# Reading the mutations in a minibinder against an Xre/MbcA/ParS-like antitoxin domain

Target sequence: MTRPDPISTSPLAKQAFDIIQHLDKLVGPAEAQMWMLRGNELLGGDNPVAAIKDRRLPDVRKAVRAVAMEKGLFAEPFLPPSQRK

Starting binder, 86 residues: SLSIKELARSQMKLAFRFLEIIRVNKGKSADYVFRSGAGRNLIELFIDRAAEMPGFSKEKEKELREALKTAKSKNEFKRRVEEILQ

Predicted starting complex, target first:
């Protein structure tokens, strides 16, 4: 008998973890983890983890797409500094 | 900016948040999820993420994994994680 994959037994948790792995590639693991815990204007001020728990995964995916667009736009100096103020 | 320990604390904070996602989704107690194979393997994934950070202590990684193996409750594990990463 095989042990179930912990993420596969909760599809919501699996999709949330996939989002972190995607962010890792966009901004690196350090920023990805902080992004998940930080209040986000595209989520009405909620952090992404809270939004996922409230079943707002599509909204979180839109917020991730915004990160991807900013990253893609900033081969140039348009991107805000990586540090927070 | 954040120190290596602060970043590791954030990975473990995410682990606890993901346990809450599983708990709510399955309608179980926090300790049920923590003791389950699913919950423990999820925590291991986040320990892996902390351990992959350049400069994170191998001794602290070992302490985190030992705490996971031996803690009898989620709250005990959380306290030990805070001590290890302080």
């Amino acid at each position: 008998m095989t042990r179930p994959d912990p993420i596969s037994t909760s599809p919501l948790a699996k999709q949330a973890f996939d989002i972190i792995q995607h962010l890792d590639k966009l901004v690196g693991p350090a920023e990805a983890q902080m992004w998940m815990l930080r209040g986000n204007e595209l989520l009405g001020g909620d952090n992404p983890v809270a939004a996922i728990k409230d079943r707002r995964l599509p909204d979180v995916r839109k917020a991730v797409r915004a990160v991807a667009m900013e990253k893609g736009l900033f081969a140039e100096p348009f991107l805000p500094p990586s540090q927070r103020k | 900016s954040l120190s290596i320990k602060e970043l590791a604390r954030s990975q473990m904070k995410l682990a606890f948040r993901f346990l809450e996602i599983i708990r709510v989704n399955k309608g179980k107690s926090a300790d049920y999820v923590f003791r389950s194979g699913a919950g423990r393997n999820l925590i291991e994934l986040f320990i892996d993420r902390a351990a992959e950070m350049p400069g994170f202590s191998k001794e602290k990684e070992k302490e985190l994994r030992e705490a996971l193996k031996t803690a009898k409750s989620k709250n005990e594990f959380k306290r030990r994680v805070e001590e290890i990463l302080q």

The target is an antitoxin Xre/MbcA/ParS-like toxin-binding domain-containing protein. The site is mostly helical, with a nonpolar stretch around Leu12, Ala13, Phe17 and Ile20, Gln33 and Leu37 to one side, and Lys53 and Arg55 to the other. The binder meets it mainly with helices 1 and 3.

Every structure and outcome here is computed, and none comes from a measurement. Each round mutates the parent, meaning the best design so far, and is judged against it.

## Round 1: Phe18 to Tyr

The binder's Phe18, on helix 1, rests against target Ala16, Phe17 and Ile20. With Tyr there, the design scores far below the parent and has no reliable docked structure. The only addition is a hydroxyl, which probably finds neither room nor a partner in this nonpolar patch.

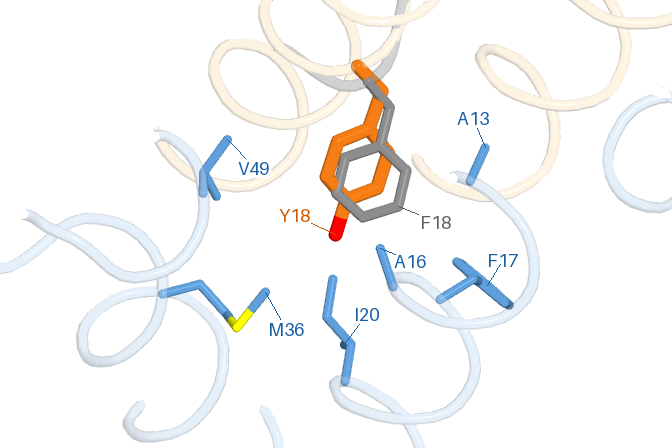
Phe18 to Tyr laid onto the parent's pose, with the old side chain gray, the new one orange and target residues, including Ala16, Phe17 and Ile20, blue. Only one of the repeated predictions is pictured each time, with dashes for its possible hydrogen bonds; the description keeps to bonds found in a majority of the models.

## Round 2: Leu7 to Thr, Ile21 to Phe

On helix 1, Leu7 touches target Ala30 and makes a backbone hydrogen bond with target Gln33, while Ile21 sits among target Leu12, Ala13, Ile52 and Lys53. The pair is predicted to weaken binding greatly, and the placement becomes uncertain. A ring may not fit at 21, but the change at 7 could also be responsible.

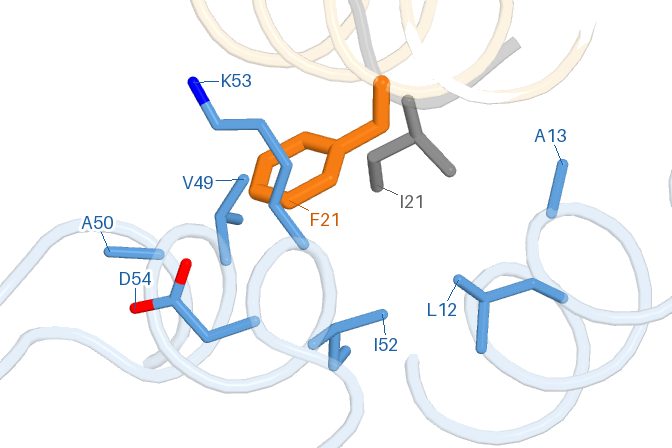
Ile21 to Phe, overlaid on the parent's pose near target Leu12, Ala13, Ile52 and Lys53.

## Round 3: Asn25 to Asp

Asn25, late in helix 1, hydrogen-bonds to the target's Arg55. The Asp variant scores far above the parent and takes its place.

Asp25 forms a salt bridge with Arg55, hydrogen-bonds to target Ser10 and the backbone of target Leu12, and lies against both. Binder Ile21 also picks up target Val49. The shape hardly changes, so the gain likely comes from the carboxylate, which can pair with the arginine while accepting hydrogen bonds at the start of a target helix.

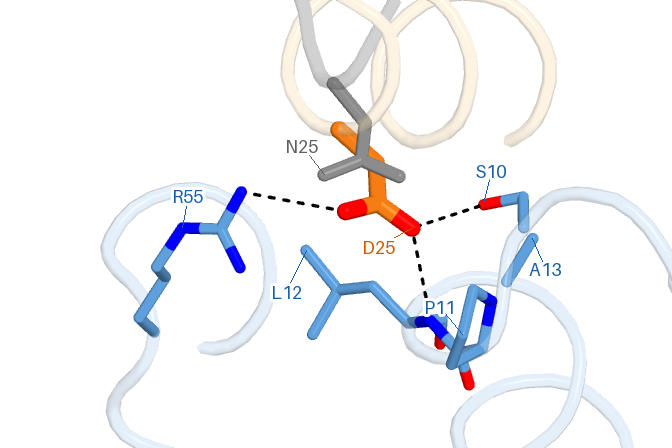
Asn25 to Asp, with target Ser10, Leu12 and Arg55.

## Round 4: Ala15 to Gly, Asp25 to Arg

In helix 1, Ala15 has no consistent target contact, whereas Asp25 holds the polar network just described. This variant falls far below the parent.

Arg25 still touches target Leu12 and Arg55, but the hydrogen bonds are gone and positive charge now faces positive charge. Binder Phe18 loses target Met36, and binder Ile21 loses target Ala13. Charge reversal is a plausible cause, though Gly15, which also makes no steady contact, may loosen the helix.

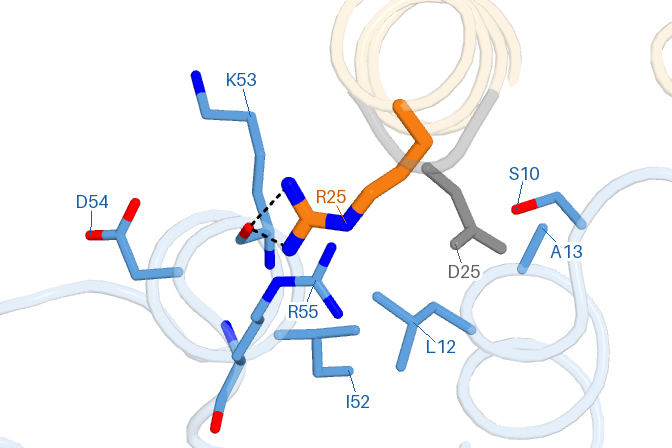
Asp25 to Arg, with target Ser10, Leu12 and Arg55.

## Round 5: Phe18 to Glu, Asn41 to Trp

In the parent, Phe18 contacts target Ala16, Phe17, Ile20 and Met36. Asn41, on helix 3, touches target Arg3 and Pro6 and hydrogen-bonds to the Pro4 backbone. Predicted binding is much weaker, with no trustworthy pose. Burying a charge at 18 should be costly, but the effect of Trp41 cannot be separated out.

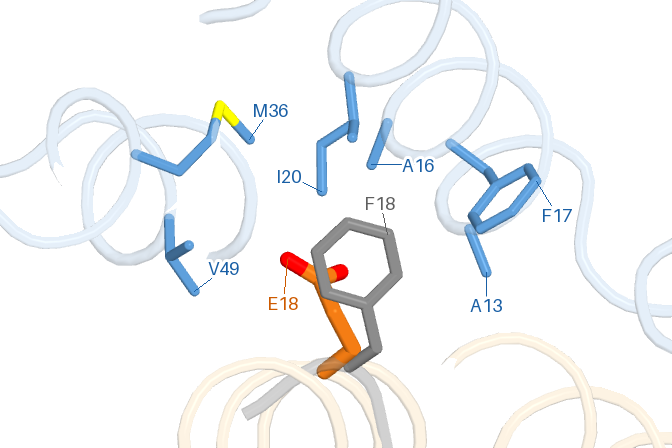
Phe18 to Glu, placed on the parent's pose beside target Ala16, Phe17, Ile20 and Met36.

## Round 6: Gln11 to His, Ile21 to Lys

Gln11, on helix 1, lies against target Gln33 and hydrogen-bonds to it. Ile21 nestles among target Leu12, Ala13, Val49, Ile52 and Lys53. The double mutant scores far below the parent and cannot be docked with confidence. Lysine would bring charge into a largely greasy pocket, and histidine may miss the hydrogen bond, so either could be at fault.

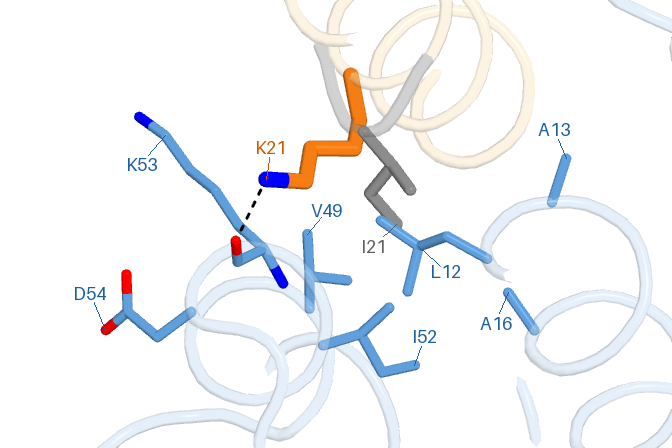
Ile21 to Lys, with target Leu12, Ala13, Val49, Ile52 and Lys53.

## Round 7: Ile22 to Asp, Glu44 to Lys

Ile22 on helix 1 touches target Ser10 and Ala13, and Glu44 on helix 3 forms a salt bridge with target Arg3. The result is about level with the parent, which stays.

Asp22 keeps Ala13 and hydrogen-bonds to Ser10, including its backbone, while Lys44 makes no steady contact. Binder Arg49 gains target Ile20, but binder Ile21, Lys26 and Asn41 each give up a contact. The gains and losses may simply cancel.

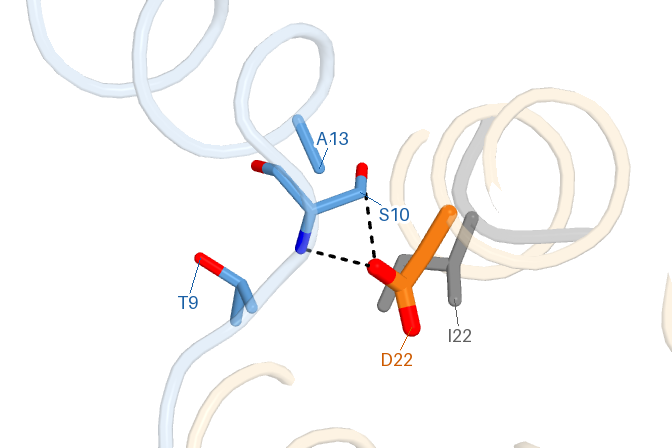
Ile22 to Asp, with target Thr9, Ser10 and Ala13.

## Round 8: Leu14 to Phe, Phe46 to Tyr

Leu14 on helix 1 meets target Ile20, Gln33, Met36 and Leu37, and Phe46 on helix 3 covers target Phe17 and Ile20. Together the mutations are predicted to weaken binding sharply, leaving no dependable pose. Both enlarge side chains at a close nonpolar contact, so crowding is a reasonable guess, without singling out either.

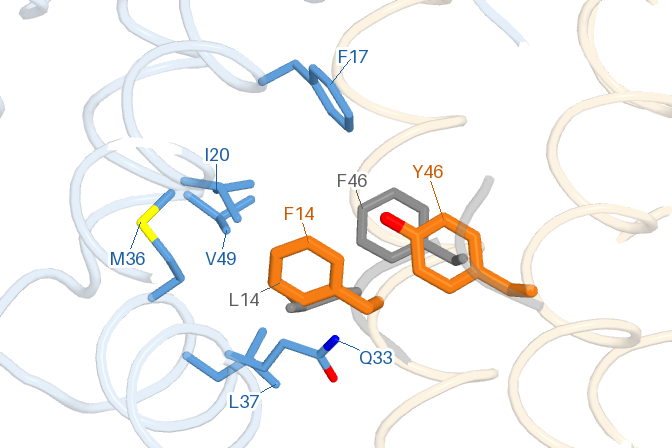
Leu14 to Phe and Phe46 to Tyr, with target Phe17, Ile20, Gln33, Met36 and Leu37.

## Round 9: Gln11 to Asn, Phe18 to Glu

These mutations replace the binder's Gln11, partner of target Gln33, and the ring at 18 that meets target Ala16, Phe17, Ile20 and Met36. The design lands far below the parent, its position unresolved. Asn may be too short to reach Gln33, and Glu18 again puts charge against nonpolar groups. Neither is tested alone.

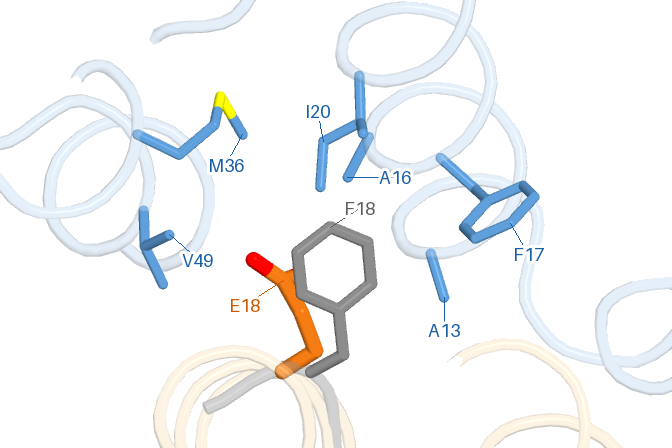
Phe18 to Glu, superposed on the parent's pose near target Ala16, Phe17, Ile20 and Met36.

## Round 10: Ile21 to Trp

This time the binder's Ile21, surrounded by target Leu12, Ala13, Val49, Ile52 and Lys53, changes by itself. Trp scores far below the parent and yields no convincing complex. Taken with the Phe and Lys variants, this suggests a pocket suited to a compact, nonpolar side chain.

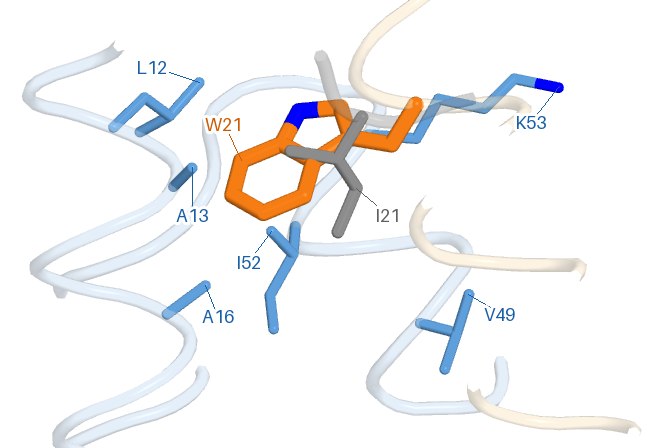
Ile21 to Trp, with target Leu12, Ala13, Val49, Ile52 and Lys53.

## Round 11: Glu44 to Lys

The binder's Glu44 pairs with Arg3 near the target's N-terminus. Reversing its charge leaves predicted binding essentially unchanged, and the parent is kept. Lys44 now sits near Arg3, like charge against like. The salt bridge apparently contributes little, perhaps because it is exposed and the chain end is mobile.

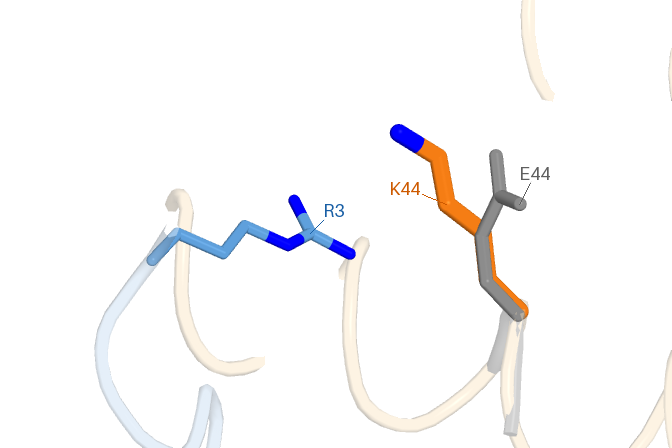
Glu44 to Lys, with target Arg3.

## Round 12: Lys13 to Pro

Lys13, in the middle of helix 1, leans on target Leu37. Proline is predicted to weaken binding severely, and no clear pose emerges. Lacking a backbone NH, it probably disrupts the helix that carries much of the interface, so this says little about the lysine contact itself.

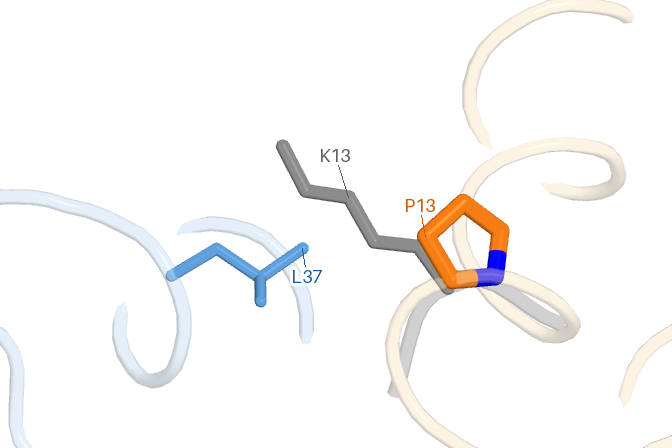
Lys13 to Pro, with target Leu37.

## Round 13: Ser10 to Met

The binder's Ser10, on helix 1, touches only target Gln33. Met scores above the parent and is carried forward.

Met10 keeps Gln33 and reaches target Met34, although binder Asp25 no longer packs against the target's Ser10. The longer, flexible side chain likely covers nonpolar surface that serine cannot reach.

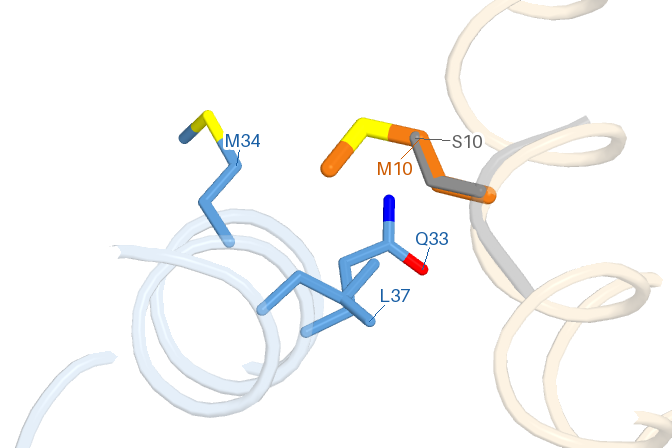
Ser10 to Met, with target Gln33, Met34 and Leu37.

## Round 14: Arg17 to Glu, Asn41 to Glu

Arg17 on helix 1 rests on target Val49. In the current parent, Asn41 touches target Pro6 and hydrogen-bonds to the backbone of target Ile7. The pair is predicted to strengthen binding, and both mutations enter the new parent.

Glu17 retains Val49 and adds a salt bridge to target Lys53. Glu41 keeps the hydrogen bond and packs on Ile7 instead of Pro6. Binder Lys26 trades its bond to the target Thr9 backbone for a salt bridge with target Asp5. Backbone hydrogen bonds also link binder Val24 to target Arg55 and binder Gly37 to target Asp5, while binder Ile21 loses Lys53. Better charge matching and a better-held N-terminal loop on the target could each help, so the credit is shared.

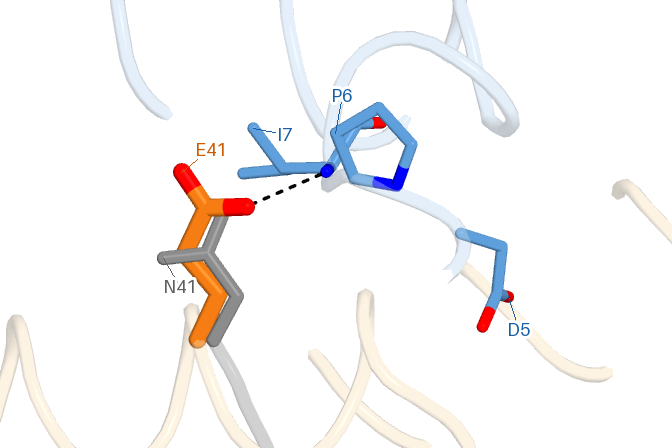
Asn41 to Glu, with target Asp5, Pro6 and Ile7.

## Round 15: Leu45 to Tyr

Leu45 on helix 3 lies against target Phe17. With Tyr, the score drops far below the parent's.

Tyr45 keeps Phe17 and adds target Gln21, but helix 1 pays: binder Leu7 and Val24 lose their backbone hydrogen bonds to target Gln33 and Arg55, and binder Leu14 loses target Met36. The larger ring may shift the whole binder.

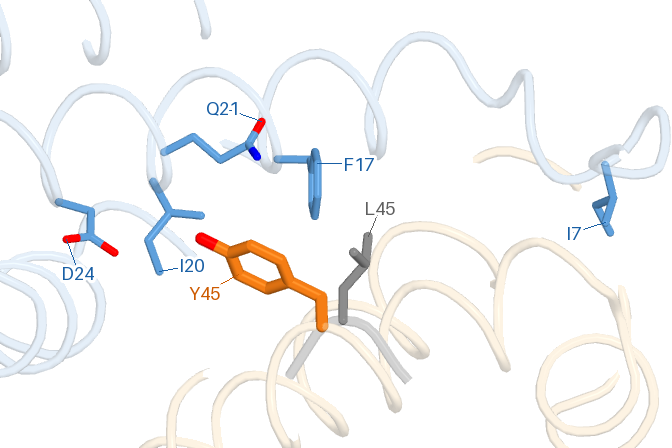
Leu45 to Tyr, with target Phe17, Ile20 and Gln21.

## Round 16: Leu14 to Ala

The binder's Leu14 now contacts target Gln33, Met36 and Leu37. Trimming it to Ala is predicted to weaken binding greatly.

Ala14 reaches only Gln33, and binder Leu7 and Gln11 lose their hydrogen bonds to that residue. New contacts from binder Lys26, Glu41 and Arg49 do not compensate. Leucine seems to fill this space and steady its neighbors, and the earlier Phe variant is consistent with a size limit too.

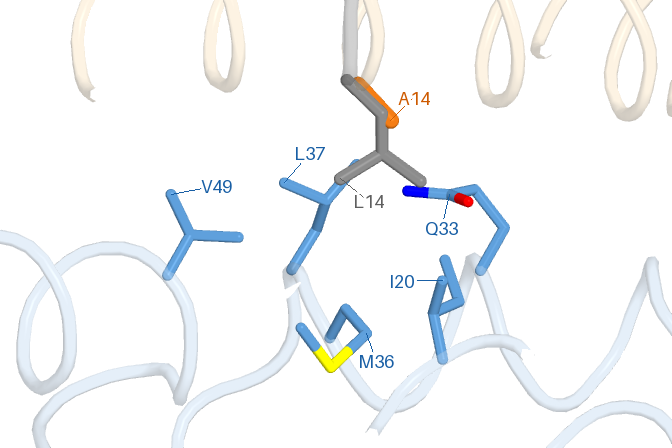
Leu14 to Ala, with target Gln33, Met36 and Leu37.

## The final design

The best design comes from round 14 and carries Ser10 to Met, Arg17 to Glu, Asn25 to Asp and Asn41 to Glu. It scores far above the start, with a confidently predicted interface.

Final sequence: SLSIKELARMQMKLAFEFLEIIRVDKGKSADYVFRSGAGRELIELFIDRAAEMPGFSKEKEKELREALKTAKSKNEFKRRVEEILQ

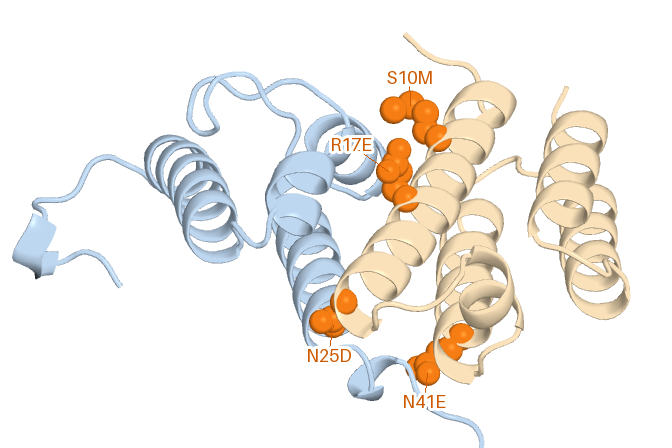
The final complex, with the target pale blue, the binder pale orange and side chains that differ from the start as orange spheres.

## What this target wants

The predictions favor a closely fitted nonpolar core on an unbroken helix 1: binder Leu14 against target Met36 and Leu37, Phe18 against target Ala16, Phe17 and Ile20, and Ile21 against target Leu12, Ala13 and Ile52. From helix 3, Leu45 and Phe46 cover target Phe17. Binder Gln11 hydrogen-bonds to target Gln33, though its own contribution is never isolated.

Around that core, they favor Asp at binder position 25, facing target Arg55 and the Leu12 backbone, and Met at 10, reaching target Met34. Glutamates at 17 and 41, meeting target Lys53 and Ile7, are supported as a pair. The charge at 44 seems to matter little.

The predictions argue against proline at 13, Ala at 14, Tyr at 18 or 45, and Trp at 21. On evidence from combined mutations only, they also discourage charge at 18 or 21 and a positive residue at 25.